Design review of a nanobody against nucleoid-associated protein D6795_07090

The surface covered by this nanobody consisted of a glycine-rich loop, the strands flanking it, and neighbouring helices bearing both hydrophobic and acidic side chains. The target was the nucleoid-associated protein D6795_07090 from a Deltaproteobacteria bacterium. All structures and effects on binding were computed, not measured, and reflect how a structure prediction model judged the interface.

Target sequence: MKFNLGSIMKMKEEMERMQAQLAEKTVSGNAGGGMVTAVVNGRQQLLSIEIAPEVWEDLRQEGDVAMLQDLVTAAVNDALARAQEMLKEEMSKFAGGFDLSSLTGLFG

Starting nanobody: QVQLVESGGGLVQPRGSLRLSCAASGFDFSRLIVSWYRQAPGKEREMVSTIFIRRGSTNYSDSVKGRFTISRDNAKNTVYLHMNSLKPEDTAVYYCNAVTRGLNPWGQGTQVTVSS

Modelled complex:
């Protein structure tokens, strides 16, 4: 395939448009049966963490901060995994079958 | 390292009962937070019940309260889901999930079918 400056600039514009669209989309992940929920956007930025009151009551009685840390970490990792799936779907949708595996490095 | 294995699924008549088991290995069972989820065909996976193993505190979704009971056996490193008064709407693949050290492992699932 031949690349020229016009084709490169069009590809850059499409990538920038996709990145802007991804910033507007969110996904959530959770852990502990939904006791902690994390929300990230399509650019993998963490937007919020919600902790159920039941977790707080157990923490007060057990004094186990490590349990809360484990729950939060798991919820964030779940949300990030779902954001990666959303990115793959959105890139496939806009690329029309274009191999996007070479582009994943641009986001990370 | 961490493994969860569900068992106890099967075919059951409405108003019947089943007991699901989730055997946990490869970690400190007493520190686990264990949840049952279910997924019916064409539907999203949904939470059913959660147990904090250390304290024994439990939580249930509204759809199963009063019918399902989650429990633990620390000697066997196993969590149970006792399902009573089963309805056709309870038909799903049931998954066990745990939280341990920031990991969120899942079991392979066990099928529960409630048919008339």
């Amino acid at each position: 395939m031949k690349f020229n400056l016009g084709s490169i600039m069009k590809m850059k514009e499409e990538m920038e448009r996709m990145q802007a669209q991804l910033a507007e989309k969110t996904v959530s992940g959770n852990a502990g049966g939904g006791m902690v929920t994390a929300v990230v956007n399509g650019r993998q930025q963490l937007l919020s963490i919600e902790i159920a009151p039941e977790v707080w009551e157990d923490l007060r009685q057990e004094g186990d901060v490590a349990m809360l840390q484990d729950l939060v970490t798991a919820a964030v990792n779940d949300a990030l995994a779902r954001a990666q799936e959303m990115l793959k779907e959105e890139m496939s949708k806009f690329a029309g079958g274009f191999d996007l595996s070479s582009l994943t490095g641009l986001f990370g | 390292q961490v493994q969860l294995v569900e068992s106890g699924g099967g075919l059951v008549q409405p108003r019947g009962s089943l007991r699901l088991s989730c055997a946990a290995s490869g970690f400190d069972f007493s520190r686990l937070i264990v949840s049952w989820y279910r997924q019916a065909p064409g539907k999203e996976r949904e939470m059913v019940s959660t147990i904090f193993i250390r304290r024994g505190s439990t939580n249930y979704s509204d759809s199963v309260k009063g019918r399902f009971t989650i429990s633990r056996d620390n000697a066997k490193n196993t969590v149970y889901l006792h399902m009573n008064s089963l309805k056709p709407e309870d038909t799903a693949v049931y998954y066990c999930n745990a939280v341990t050290r920031g990991l969120n492992p899942w079991g392979q699932g066990t099928q529960v079918t409630v048919s008339s």

Numbering is sequential along each chain and follows no antibody scheme. In the starting model, binder S35, Y37 and M47 gathered around G33 in the target loop, while binder I33 lay against target M67 and L71. CDR2 faced the target's acidic D58, E62 and D64, and CDR3 reached the helix carrying target D70 and A74.

Once R101L was made in CDR3, the predicted interaction stayed about as in the starting design. Both residues hydrogen-bonded to target D70 through their backbone, which probably explains why the side chain mattered little. The replacement was not kept.

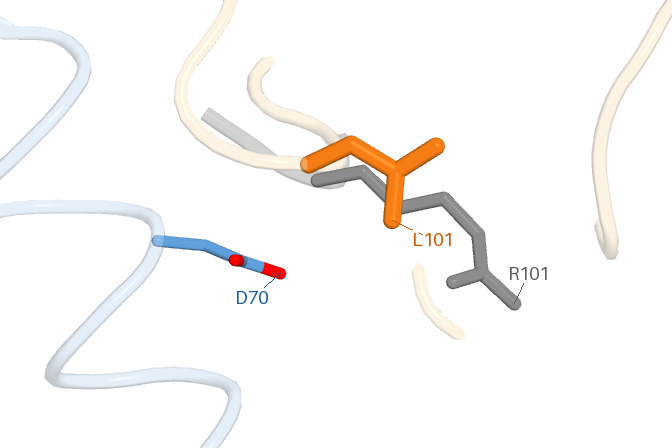
R101L beside target D70, with the old side chain in gray, the new one in orange and the target in blue. Dashes in these pictures mark polar contacts in a single prediction; the description keeps to bonds found in a majority of the models.

The next trial evaluated G102F, which was predicted to bind more weakly than the starting design. The CDR3 glycine had grazed target D70, T73, A74 and N77, and the variant could not be placed reliably. There may have been no room for a ring so near the helix.

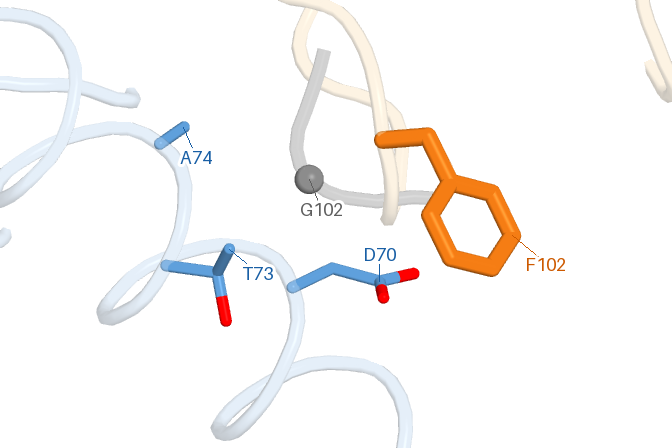
G102F laid onto the earlier design's pose, with target D70, T73 and A74.

Bearing F52D and R101K, the binder had roughly unchanged predicted strength, and neither was kept. In CDR2, F52 had rested against target M35, D58 and M67, whereas aspartate found no lasting partner. K101 retained the backbone bond to target D70. Target M35 traded binder N59 for I33, and binder R55 settled against target D58, perhaps offsetting the lost ring.

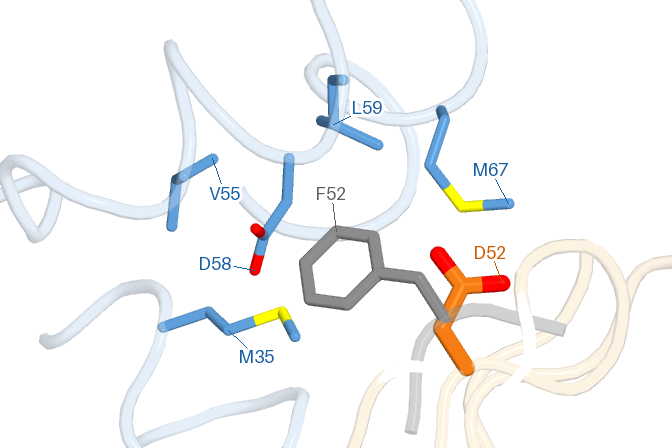
F52D with target M35, V55, D58, L59 and M67.

Once R55V and N104Y were made, the modelled interaction was undermined. R55 in CDR2 had formed a salt bridge with target D58 and a hydrogen bond to Q61. N104 in CDR3 had bonded to the backbone of target N30 and touched A74. The variant had no dependable pose, and the effects of the two replacements could not be separated.

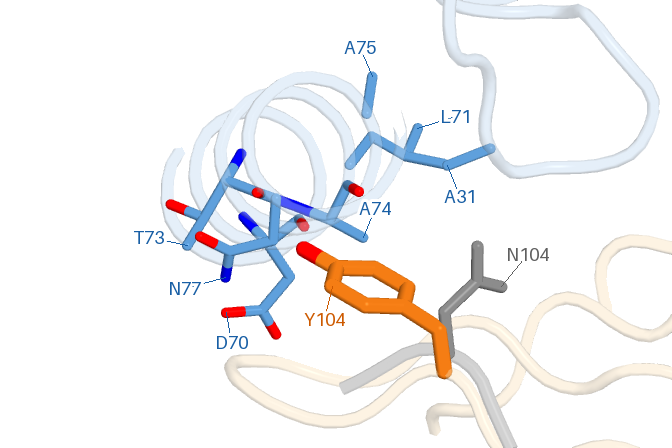
N104Y laid onto the earlier design's pose, with target residues including A31, D70, A74 and N77.

R55E was evaluated next and was predicted to bind about as strongly as the starting design, which remained the best design so far. It exchanged the salt bridge for a negative charge close to target D58 and E62. Repulsion would be expected, and the contacts did not explain the tolerance.

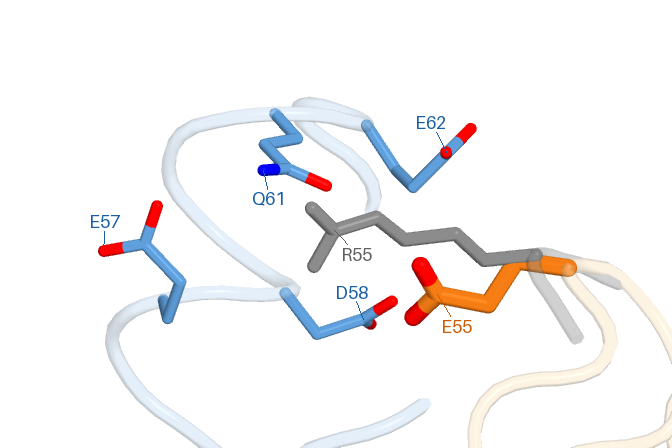
R55E with target E57, D58, Q61 and E62.

Bearing R55L, the binder also held its predicted strength. Leucine gave up the bonds to target D58 and Q61 and simply leaned on E62, suggesting that those bonds contributed little overall. The starting design stayed in place.

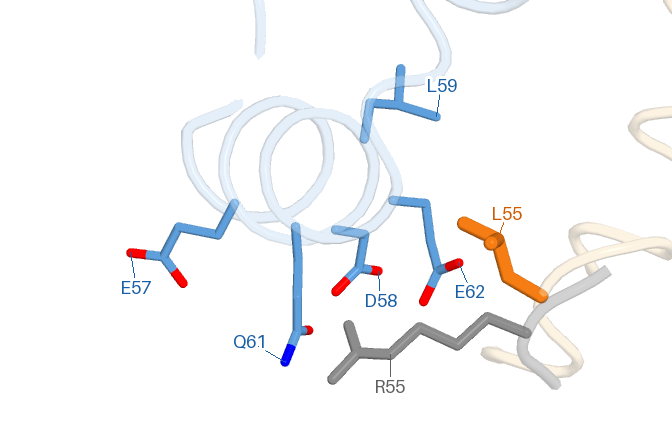
R55L with target E57, D58, L59, Q61 and E62.

Once S35V and N104Q were made, the predicted interaction was strengthened, and this became the best design so far. In CDR1, valine exchanged serine's hydrogen bond to the backbone of target G33 for close contact with G32 and G33. Q104 kept the bond to the target N30 backbone, added one to A74 and lay against A31 and A74. Binder Y37 moved its hydrogen bond from target N30 to the G33 backbone. A small nonpolar group may suit the exposed glycines, and a longer amide can reach further, but neither replacement was tested alone.

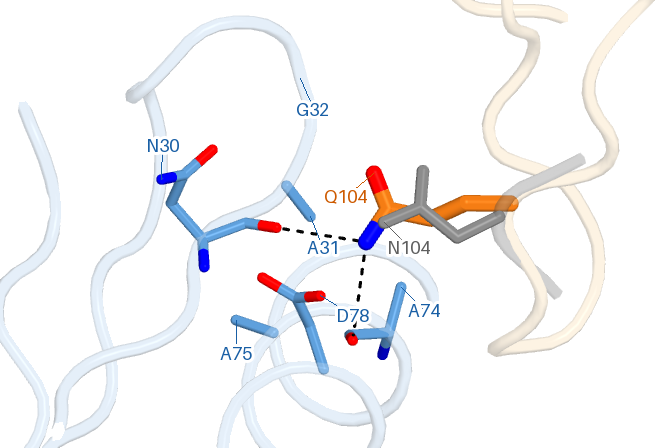
N104Q with target N30, A31, G32, A74, A75 and D78.

V99H, evaluated on that design, was predicted to bind far more weakly. The CDR3 valine had sat against target D70 and L71, while histidine turned to A31 and G32 and bonded to the G32 backbone. Binder R101, G102 and Q104 lost their hydrogen bonds to target D70, N77 and N30, respectively. The larger, more polar ring apparently gained its bond at the cost of unseating CDR3.

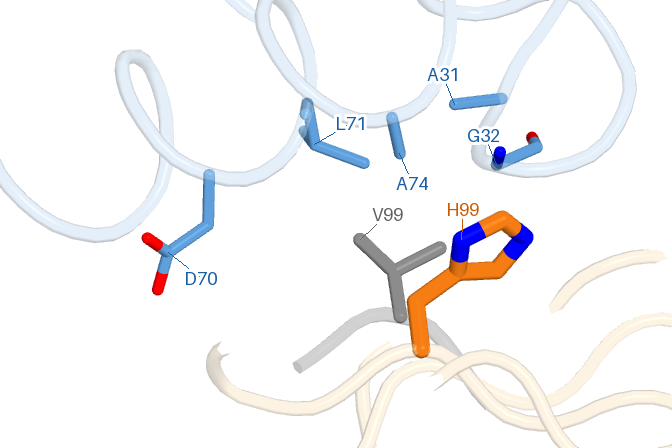
V99H with target A31, G32, D70, L71 and A74.

Bearing F52W and R55T, the binder was expected to bind about as well as the best design so far, and the pair was not kept. Tryptophan added target V55 and M67 to phenylalanine's contacts with M35 and D58. Threonine still touched target E62 but lost arginine's salt bridges and hydrogen bond. Either the effects cancelled or both were small.

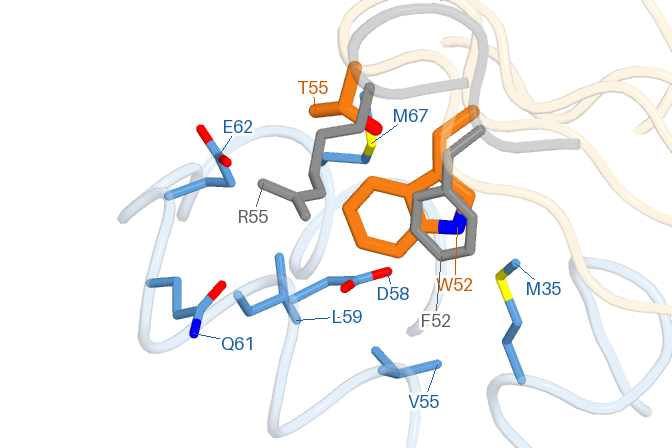
F52W and R55T with target residues including M35, V55, D58, E62 and M67.

Once V35Y and F52N were made, the computed interaction was severely undermined. Binder V35 had fitted against target G32 and G33, and F52 against target M35 and D58, but no trustworthy arrangement emerged for the variant. Since position 52 had tolerated very different residues, crowding by tyrosine seemed the likelier cause, though it was not isolated.

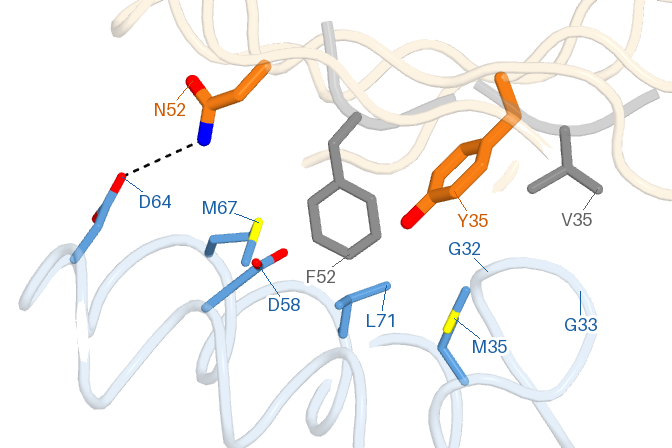
V35Y and F52N with target residues including G32, G33, M35 and D58.

The next trial evaluated I33W in CDR1, which was predicted to bind more strongly and was carried forward. Tryptophan kept isoleucine's contacts with target M67 and L71, extended to G32, M35 and V55, and hydrogen-bonded to the G32 backbone. Binder T50 and F52 no longer rested on target M35. The indole probably suited this spot because it could cover a hydrophobic patch while offering its NH to the loop.

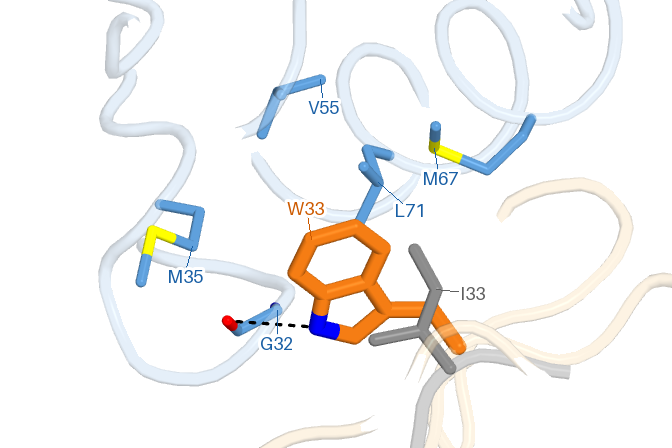
I33W with target G32, M35, V55, M67 and L71.

Bearing G102H, the binder was predicted to hold the target far less strongly. Glycine's backbone had bonded to target N77, whereas histidine made no consistent contact. Together with G102F, this suggested that CDR3 needed glycine's small size or backbone freedom here.

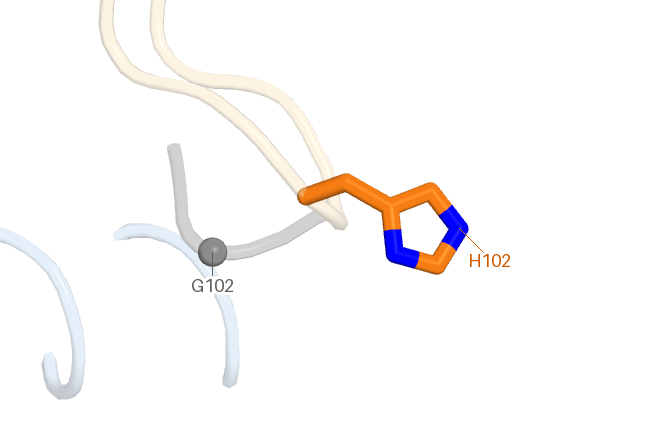
G102H with the old binder laid onto the new pose and no target residue near enough to draw.

Once F52K was made, the modelled interaction was strengthened, giving a new best design so far. Phenylalanine had by then been resting only on target M67. Lysine kept that contact and formed salt bridges with target D58, E62 and D64, although binder S57 lost its hydrogen bond to D58. A hydrocarbon stem ending in a positive charge plausibly matched this border between hydrophobic and acidic surface.

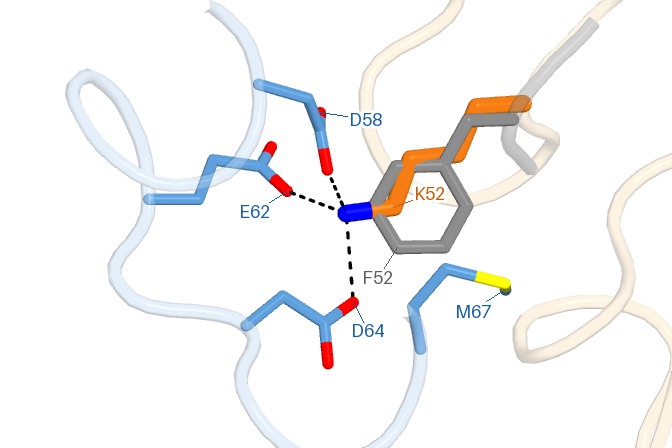
F52K with target D58, E62, D64 and M67.

T50V in CDR2 was evaluated next and was predicted to bind more weakly than the best design so far. Threonine had only brushed target G32 and G33, and valine made no persistent contact. However, binder W33 lost its hold on target G32, including the hydrogen bond, and shifted toward V55 and D58. Because the two side chains are similar in size, threonine's hydroxyl may have helped position the tryptophan.

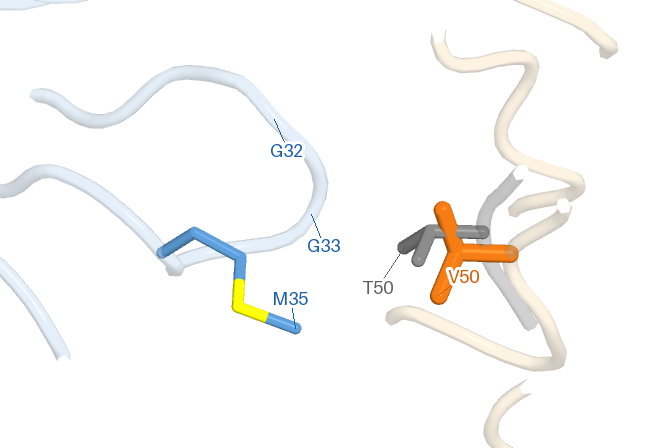
T50V with target G32, G33 and M35.

Bearing T50L and R55H, the binder had lower predicted strength. Leucine scarcely reached target G32, and histidine exchanged the salt bridge to target D58 for a hydrogen bond to E62. Binder K52 lost its bridge to target E62, and W33 again left target G32. That repeated shift pointed to the loss of T50, though histidine could have contributed.

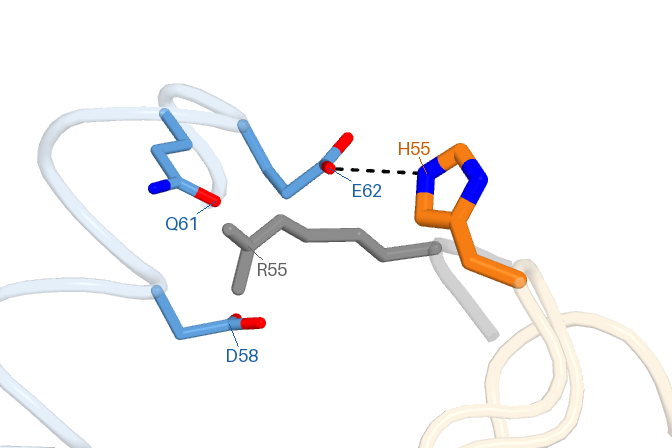
R55H with target D58, Q61 and E62.

Once R31L was made in CDR1, the predicted interaction was about preserved, and the replacement was not kept. Arginine had skimmed target A66 and M67 and leucine skimmed only M67, consistent with a tolerant position at the rim.

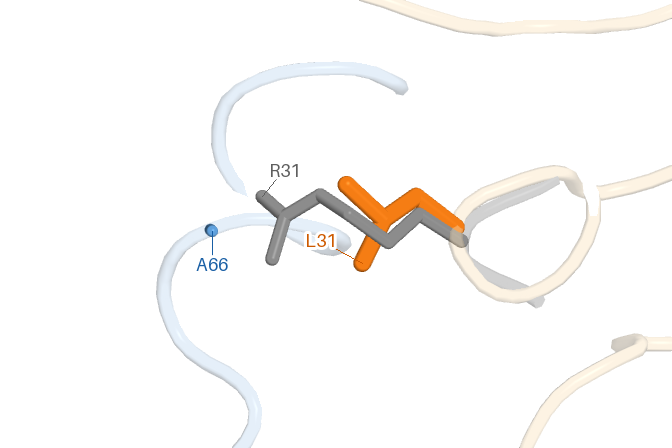
R31L with target A66.

L32I, also in CDR1, was evaluated and predicted to bind far more weakly than the best design so far. Both isomers made only glancing contact with target M67, and binder K52 no longer lay against target D64. These small changes did not explain so large a loss.

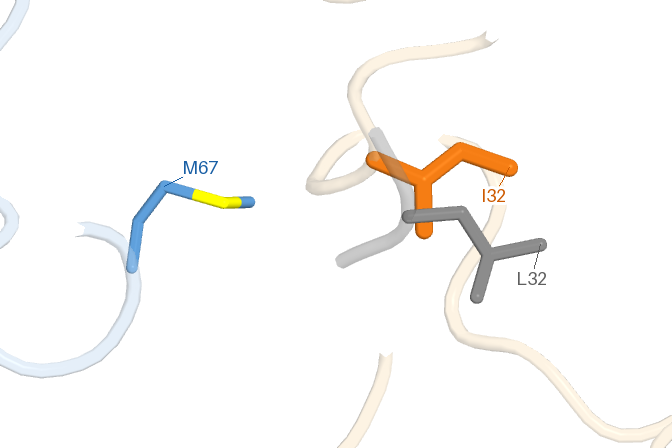
L32I with target M67.

The best design overall carried I33W, S35V, F52K and N104Q. It was predicted to bind far better than the starting nanobody, with moderate confidence in the modelled interface.

Final nanobody: QVQLVESGGGLVQPRGSLRLSCAASGFDFSRLWVVWYRQAPGKEREMVSTIKIRRGSTNYSDSVKGRFTISRDNAKNTVYLHMNSLKPEDTAVYYCNAVTRGLQPWGQGTQVTVSS

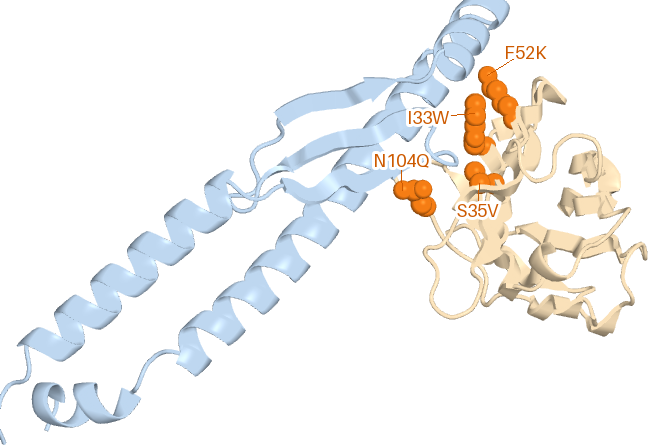
The whole final complex, with the target in pale blue, the binder in pale orange and the side chains that differ from the start as orange spheres.

The predictions favored a binder that gripped the target's glycine loop and the adjoining helices together. At binder position 33 they favored tryptophan, spanning target M35, M67 and L71 while bonding to the G32 backbone. At 52 they favored lysine, reaching the acidic D58, E62 and D64. A compact valine at 35 against the loop and a glutamine at 104 linking target N30 and A74 were favored as a pair. Binder Y37 and M47 at target G33, and R54 at target D64, also formed part of the interface but were never varied.

The models also favored keeping the binder's small hydrophobic V99 and its G102, along with T50 and L32, even though those last two hardly met the target. Binder positions 31, 55 and 101 tolerated replacement without a predicted gain. Rings at 99 and 102 were disfavored, and possibly at 35 and 104 too, where tyrosine was tried only alongside another replacement.